A nanobody against a Paenibacillus carrier domain

A phenylalanine stood out at one end of the site, an exposed aromatic ring on a helix that continued into a strip of leucines and valine bordered by acidic side chains. The target was a carrier domain-containing protein from Paenibacillus, and the binder was a nanobody. Structures and outcomes were computed rather than measured, with each change in binding reflecting how a structure prediction model rated the variant's interface.

Target sequence: MDESAVKETVIRSLEDVLEKKIPSIEECNLINEGLDSFKLLNLLVLLEEELNFEFEDHDLAPENFTTLAAFMNMLSKYNVDTS

Starting nanobody: QVQLVESGGGLVQPGGSLRLSCAASGSSFRRYIAGWYRQAPGKQRELVAHITSRGFSVYADSVKGRFTISRDNAKNTVYLQMNSLKPEDTAVYYCNEGRILRNEYGGGVSIAFLSWGQGTQVTVSS

Numbering runs sequentially along each chain, without an antibody scheme. In the starting model, the binder's Leu47 and Val58 rested on that phenylalanine, the target's Phe38, while its Ile33 and Thr52 covered the target's Leu41 and Val45. Binder arginines reached the acidic rim, and CDR3 extended toward the target's Asp16. Each variant was built on the running best and compared with it.

V109M reduced predicted binding. In CDR3, Val109 had packed against the target's Asp16 and Val17. With the longer, unbranched methionine, the model could not place the nanobody reliably, so there were no new contacts to interpret. The starting design stayed in place.

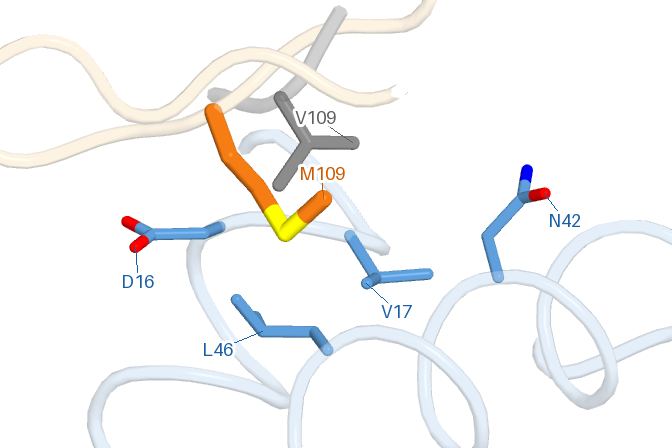
V109M beside the target's Asp16, Val17, Asn42 and Leu46, with the old side chain gray, the new one orange and target residues blue. These views use one predicted model apiece and draw its polar contacts as dashes; a bond that most other predictions lack is treated as absent in the text.

R102H+V109M also came out behind in the prediction. Arg102, in CDR3, had formed salt bridges with the target's Asp16 and Glu50, hydrogen-bonded to Ser13 and packed on Leu46, although it lay near the like charge of Arg12. The pair gave no dependable pose, so histidine had not rescued the methionine.

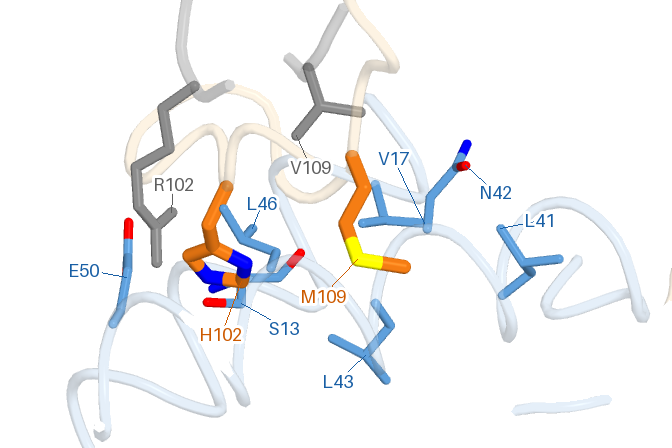
R102H+V109M laid onto the earlier pose, near the target's Ser13, Val17, Leu46 and Glu50.

R102H alone left predicted binding essentially unchanged. His102 packed against the target's Arg12, Ser13, Asp16, Leu46 and Glu50, and hydrogen bonds to the two acids replaced the salt bridges. The binder's Arg31 also gained a salt bridge to the target's Glu49. A largely neutral ring may have traded some attraction to the acids for less repulsion from Arg12. The variant was not adopted.

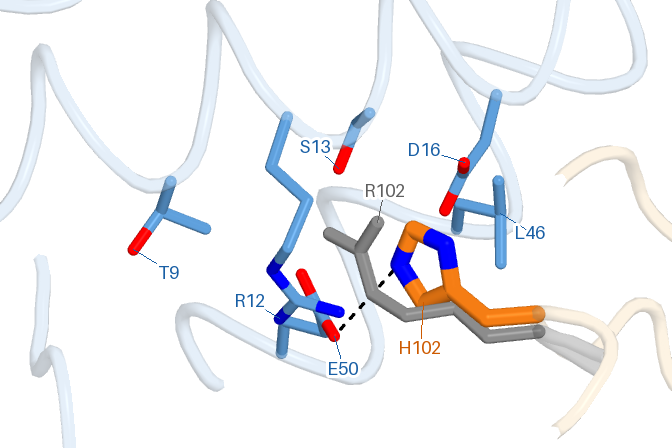
R102H among the target's Arg12, Ser13, Asp16, Leu46 and Glu50.

With R102H+G107I, predicted affinity rose. Gly107 in CDR3 had only brushed the target's Asp16, whereas isoleucine lay against Glu15, Asp16, Glu19, Lys20 and Lys21, where a helix gives way to a loop. Those residues are charged, but their aliphatic stems offer a surface for nonpolar packing. His102 again hydrogen-bonded to both acids, while the binder's Phe56 lost touch with the target's Leu44. Since R102H alone had been neutral, the isoleucine probably supplied the gain. This became the running best.

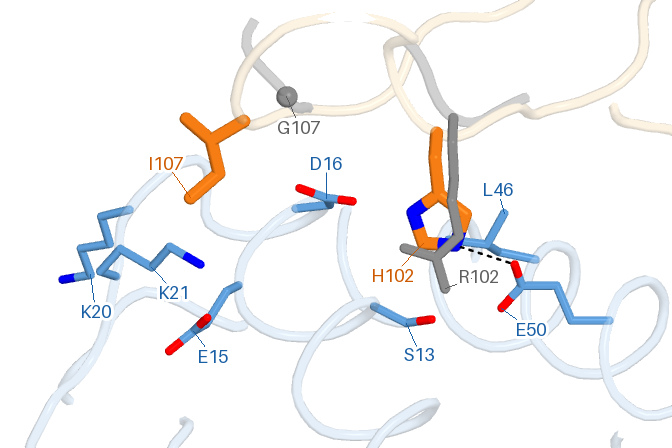
R102H+G107I with the target's Glu15, Asp16, Lys20, Lys21 and Glu50.

L101V+V109M brought a large predicted loss. Leu101 in CDR3 had only grazed the target's Leu46, while Val109 had sat on Asp16 and Val17. No convincing pose emerged, and the shortening of one side chain could not be separated from the lengthening of the other.

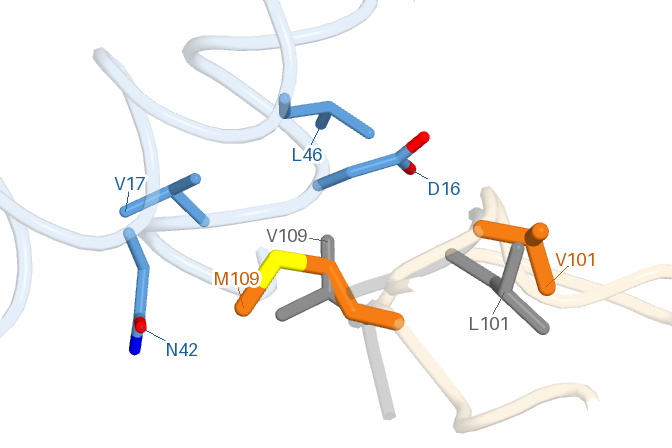
L101V+V109M near the target's Asp16, Val17, Asn42 and Leu46.

V109M by itself, now alongside His102 and Ile107, sharply reduced predicted binding. The valine's packing on the target's Asp16 and Val17 again gave way to an uncertain placement. Methionine was thus enough to produce a loss of the kind just seen, leaving the effect of L101V unknown.

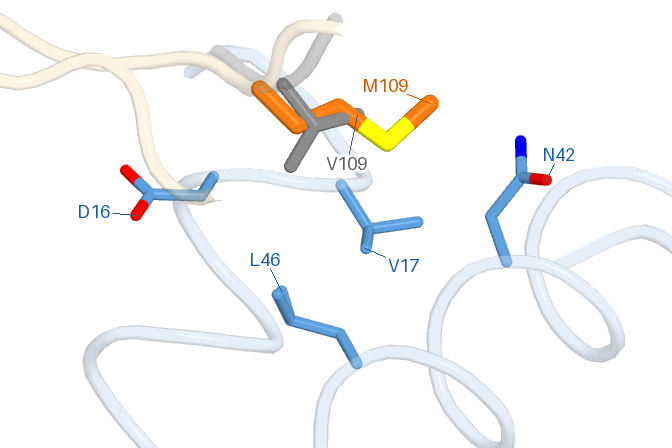
V109M next to the target's Asp16, Val17, Asn42 and Leu46.

Y59Q made no clear difference to predicted affinity. At this CDR2 position, both tyrosine and the slimmer glutamine made only glancing contact with the target's Phe38. Elsewhere, the binder's Phe56 regained the target's Leu44 and its Thr52 lost Val45, perhaps an even exchange. Tyrosine was retained.

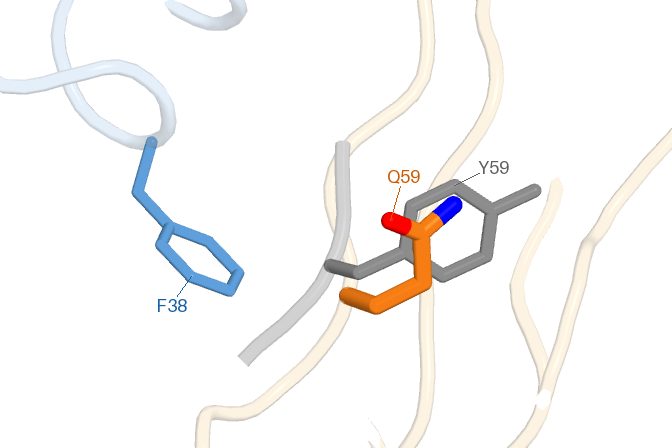
Y59Q beside the target's Phe38.

G108T+V109I fell far behind in the prediction. The backbone of Gly108 in CDR3 had hydrogen-bonded to the target's Asp16, next to the packing made by Val109. The model found no trustworthy arrangement for the variant. Threonine restricts the backbone more than glycine and might have disturbed that bond, though the bulkier isoleucine could also have been responsible.

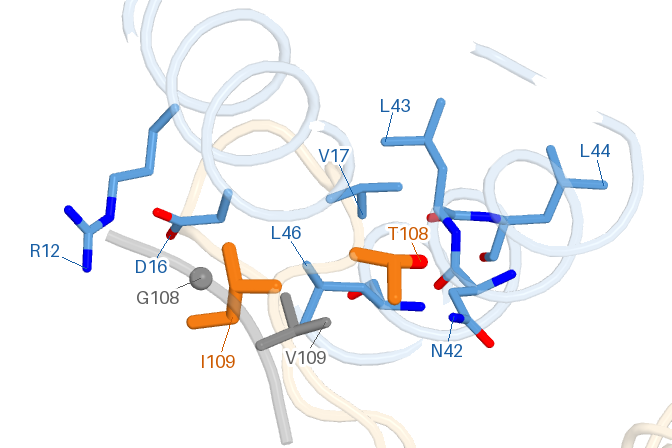
G108T+V109I laid onto the earlier pose, near the target's Asp16, Val17, Asn42 and Leu46.

R54G+N103L was expected to reduce affinity greatly. In the running best, Arg54 of CDR2 formed a salt bridge with the target's Glu48, packed on Glu54 and hydrogen-bonded to the backbone of Phe55. Asn103 in CDR3 had no consistent partner. Glycine could make none of the arginine's side-chain contacts, a plausible cause, but the pose was unresolved and neither replacement was tested alone.

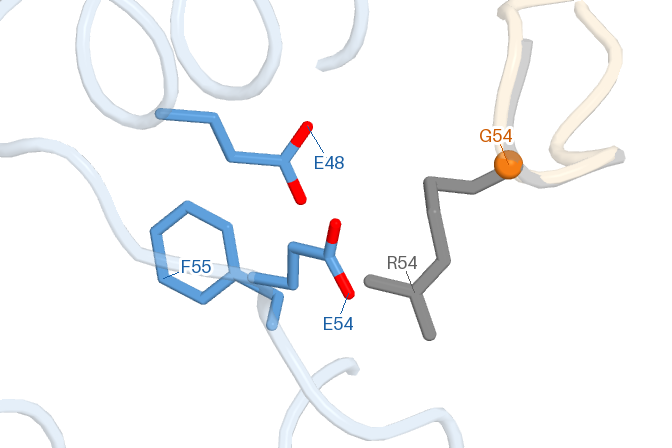
R54G laid onto the earlier pose, facing the target's Glu48, Glu54 and Phe55.

For R30N+R31F, predicted affinity fell steeply. Within CDR1, Arg30 by now only skimmed the target's Asn52, but Arg31 packed on Glu48 and Glu49, formed a salt bridge with Glu49 and hydrogen-bonded to Asn52. The variant had no reliable pose. Stripping positive charge from a loop facing these acids probably hurt, and phenylalanine could not supply arginine's hydrogen bonds.

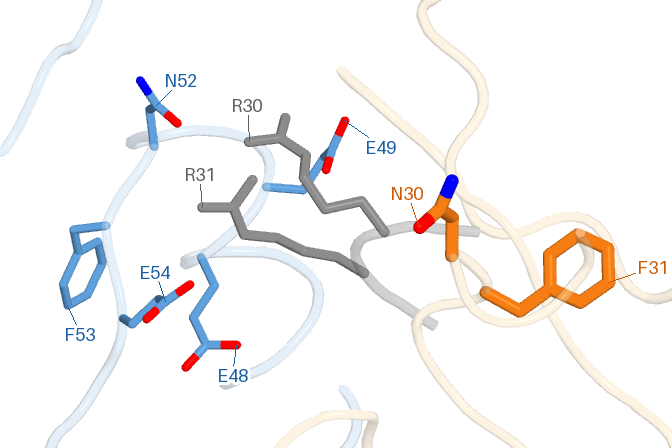
R30N+R31F laid onto the earlier pose, by the target's Glu48, Glu49, Asn52 and Glu54.

A large predicted loss followed L101T+H102V, and the nanobody's placement became uncertain. Leu101 had been peripheral, but His102 had fitted among the target's Arg12, Ser13 and Leu46 while bonding to Asp16 and Glu50. Unlike arginine or histidine, valine has no side-chain donor for those acids, which may explain the result, although the threonine could have contributed.

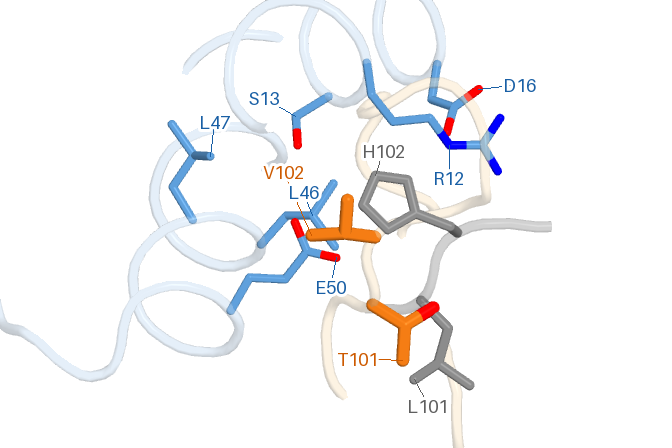
L101T+H102V laid onto the earlier pose, near the target's Arg12, Ser13, Asp16, Leu46 and Glu50.

I33K+N103K left predicted binding much reduced. Ile33 of CDR1 had covered the target's Leu41, Asn42 and Val45, while Asn103 had made no lasting contact. No credible complex was obtained. Even on an acidic target, a lysine over this largely nonpolar patch would be costly to bury, though the second lysine's share was unknown.

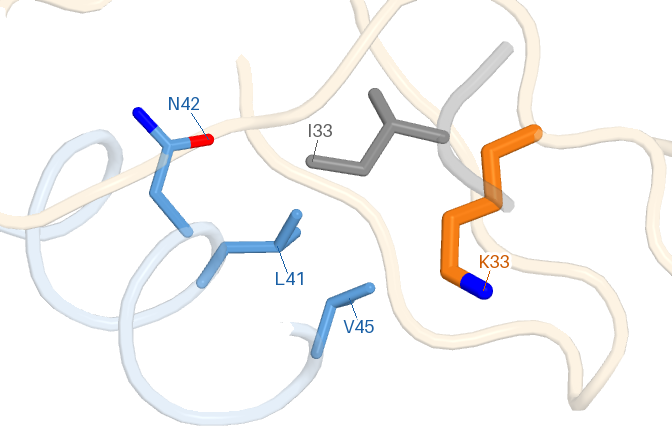
I33K laid onto the earlier pose, against the target's Leu41, Asn42 and Val45.

V58N+L101W came out well behind in the prediction, again without a settled pose. Val58 in CDR2 had packed on the target's Ser37, Phe38 and Leu41, a surface that probably suited it better than a polar amide. Tryptophan also added considerable bulk where Leu101 had just reached the target's Leu46. Either could have mattered.

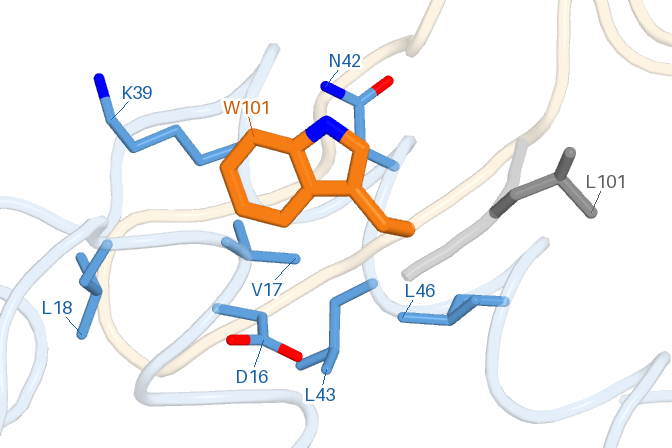
L101W laid onto the earlier pose, near the target's Val17, Asn42, Leu43 and Leu46.

With S57Y+L101E, predicted affinity dropped heavily and no pose could be trusted. Ser57 in CDR2 and Leu101 had only lightly touched the target's Leu41 and Leu46, respectively, so lost contacts did not explain the result. Extra bulk, a negative charge near an acidic target or a change in loop shape were all possible causes.

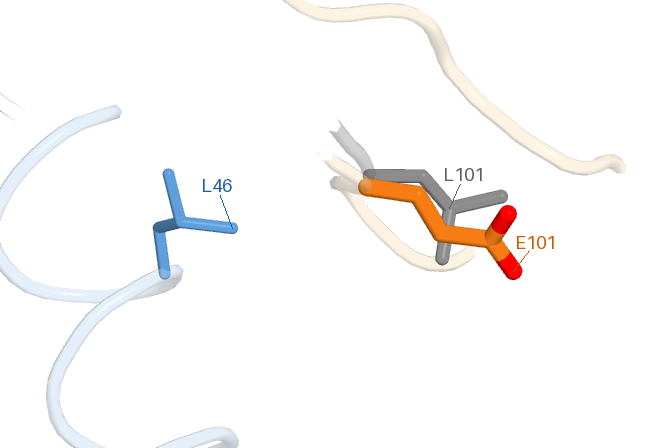
L101E near the target's Leu46.

N103Q+I107N was expected to reduce affinity substantially, and its placement was unreliable. Asparagine replaced the isoleucine that had lain across the target's Glu15, Asp16 and Glu19 through Lys21, consistent with a preference for nonpolar packing there. Still, every variant that altered Asn103 had fared badly, so that residue might have supported the loop without gripping the target.

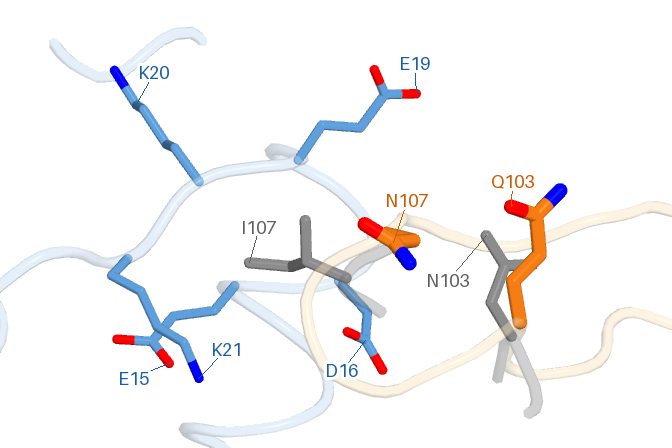
N103Q+I107N with the target's Glu15, Asp16, Glu19, Lys20 and Lys21.

I100V+V109M improved predicted binding. In CDR3, Val100 kept the isoleucine's contacts with the target's Asn42, Val45 and Leu46. Met109 preserved the packing on Asp16 and Val17, extended to Asn42 and formed a backbone-to-backbone hydrogen bond with Asp16. Methionine had been unfavorable whenever Ile100 was present, so trimming that residue by a methyl group may have made room for it. I100V was never tested alone, and the pair became the running best.

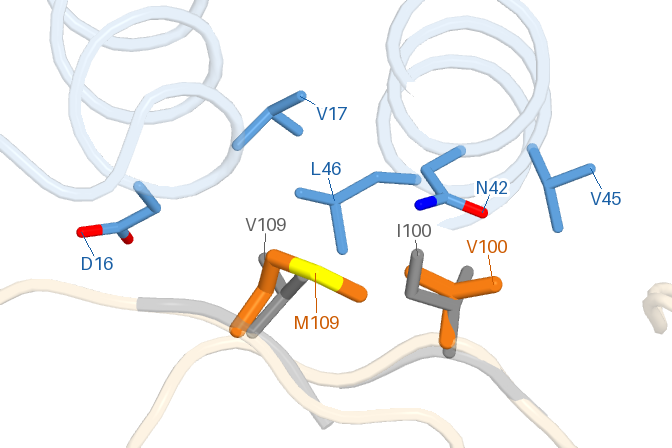
I100V+V109M against the target's Asp16, Val17, Asn42, Val45 and Leu46.

G108D+I111S produced a severe predicted loss, with no well-defined pose. Gly108 had bonded through its backbone to the target's Asp16, and Ile111, further along CDR3, had only brushed Asn42. Aspartate would bring like charges together and, as with threonine earlier, restrict the backbone. The effect of the serine could not be separated out.

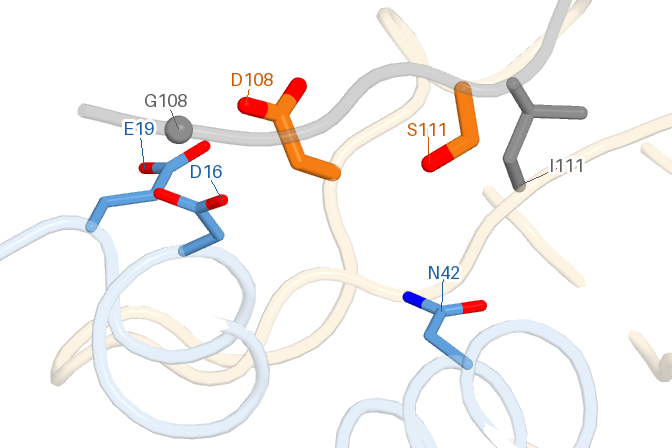
G108D+I111S laid onto the earlier pose, near the target's Asp16, Glu19 and Asn42.

Y59Q, now in the presence of Val100 and Met109, came out ahead in the prediction. Glutamine still had little contact with the target's Phe38, but the neighboring framework residue, Ala60, now packed on that ring. The benefit may have been indirect, and the contacts did not explain why the same replacement had been neutral before. It was carried forward.

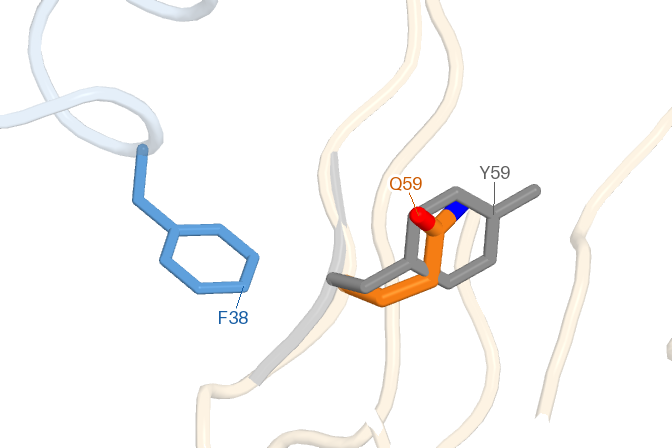
Y59Q alongside the target's Phe38.

R31T+H102Q greatly reduced predicted binding. Arg31 had paired with the target's Glu49 and hydrogen-bonded to Asn52 and the backbones of Glu48 and Phe53, while His102 had linked Asp16 and Glu50. Neither new residue held a stable contact. The nanobody shifted, with its Ile33 leaving the target's Val45 and its Ile107 leaving Glu19 and Lys20. Two polar anchors had apparently gone together, so neither replacement could be blamed alone, and the variant was discarded.

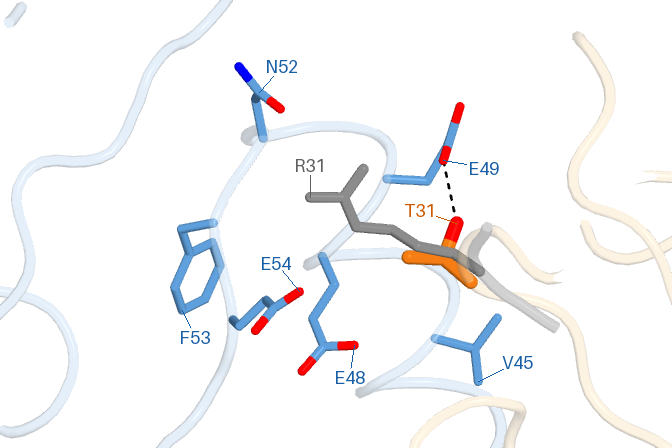
R31T near the target's Glu48, Glu49, Asn52 and Phe53.

The overall best design carried Y59Q+I100V+R102H+G107I+V109M. Its predicted binding was far better than that of the start, although the modelled interface was only moderately confident.

Final nanobody: QVQLVESGGGLVQPGGSLRLSCAASGSSFRRYIAGWYRQAPGKQRELVAHITSRGFSVQADSVKGRFTISRDNAKNTVYLQMNSLKPEDTAVYYCNEGRVLHNEYGIGMSIAFLSWGQGTQVTVSS

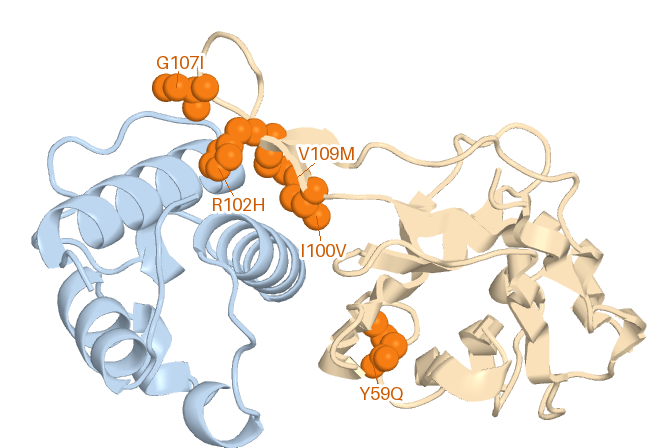
The final complex, with the target pale blue, the binder pale orange and the side chains that differ from the start as orange spheres.

The predictions favored a largely nonpolar center with polar anchors around it. The target's Phe38 was covered by the binder's Leu47, His50, Val58 and Ala60, and its Leu41, Val45 and Leu46 by Ile33, Thr52 and Val100. The binder's Phe56 extended this packing to the target's Phe55, Asp57 and Leu60. Along the acidic rim, the favored designs kept long, positive hydrogen-bond donors, with Arg31 and Arg99 pairing with the target's Glu49 and Arg54 with its Glu54.

In CDR3, the predictions favored a donor at 102 able to reach the target's Asp16 and Glu50, with histidine and arginine performing about equally. They also favored isoleucine at 107 against the target's Glu19 through Lys21, glycine at 108 beside its Asp16, and methionine at 109 only when paired with valine at 100. Glutamine at 59 helped only once that pair was present. They argued against charged or amide side chains over the nonpolar strip, an acid beside the target's Asp16, and removal of the arginines at 31 and 54, and they suggested care with the binder's Leu101 and Asn103. Those cautions came from paired replacements, mostly without a reliable pose, and remained inferences.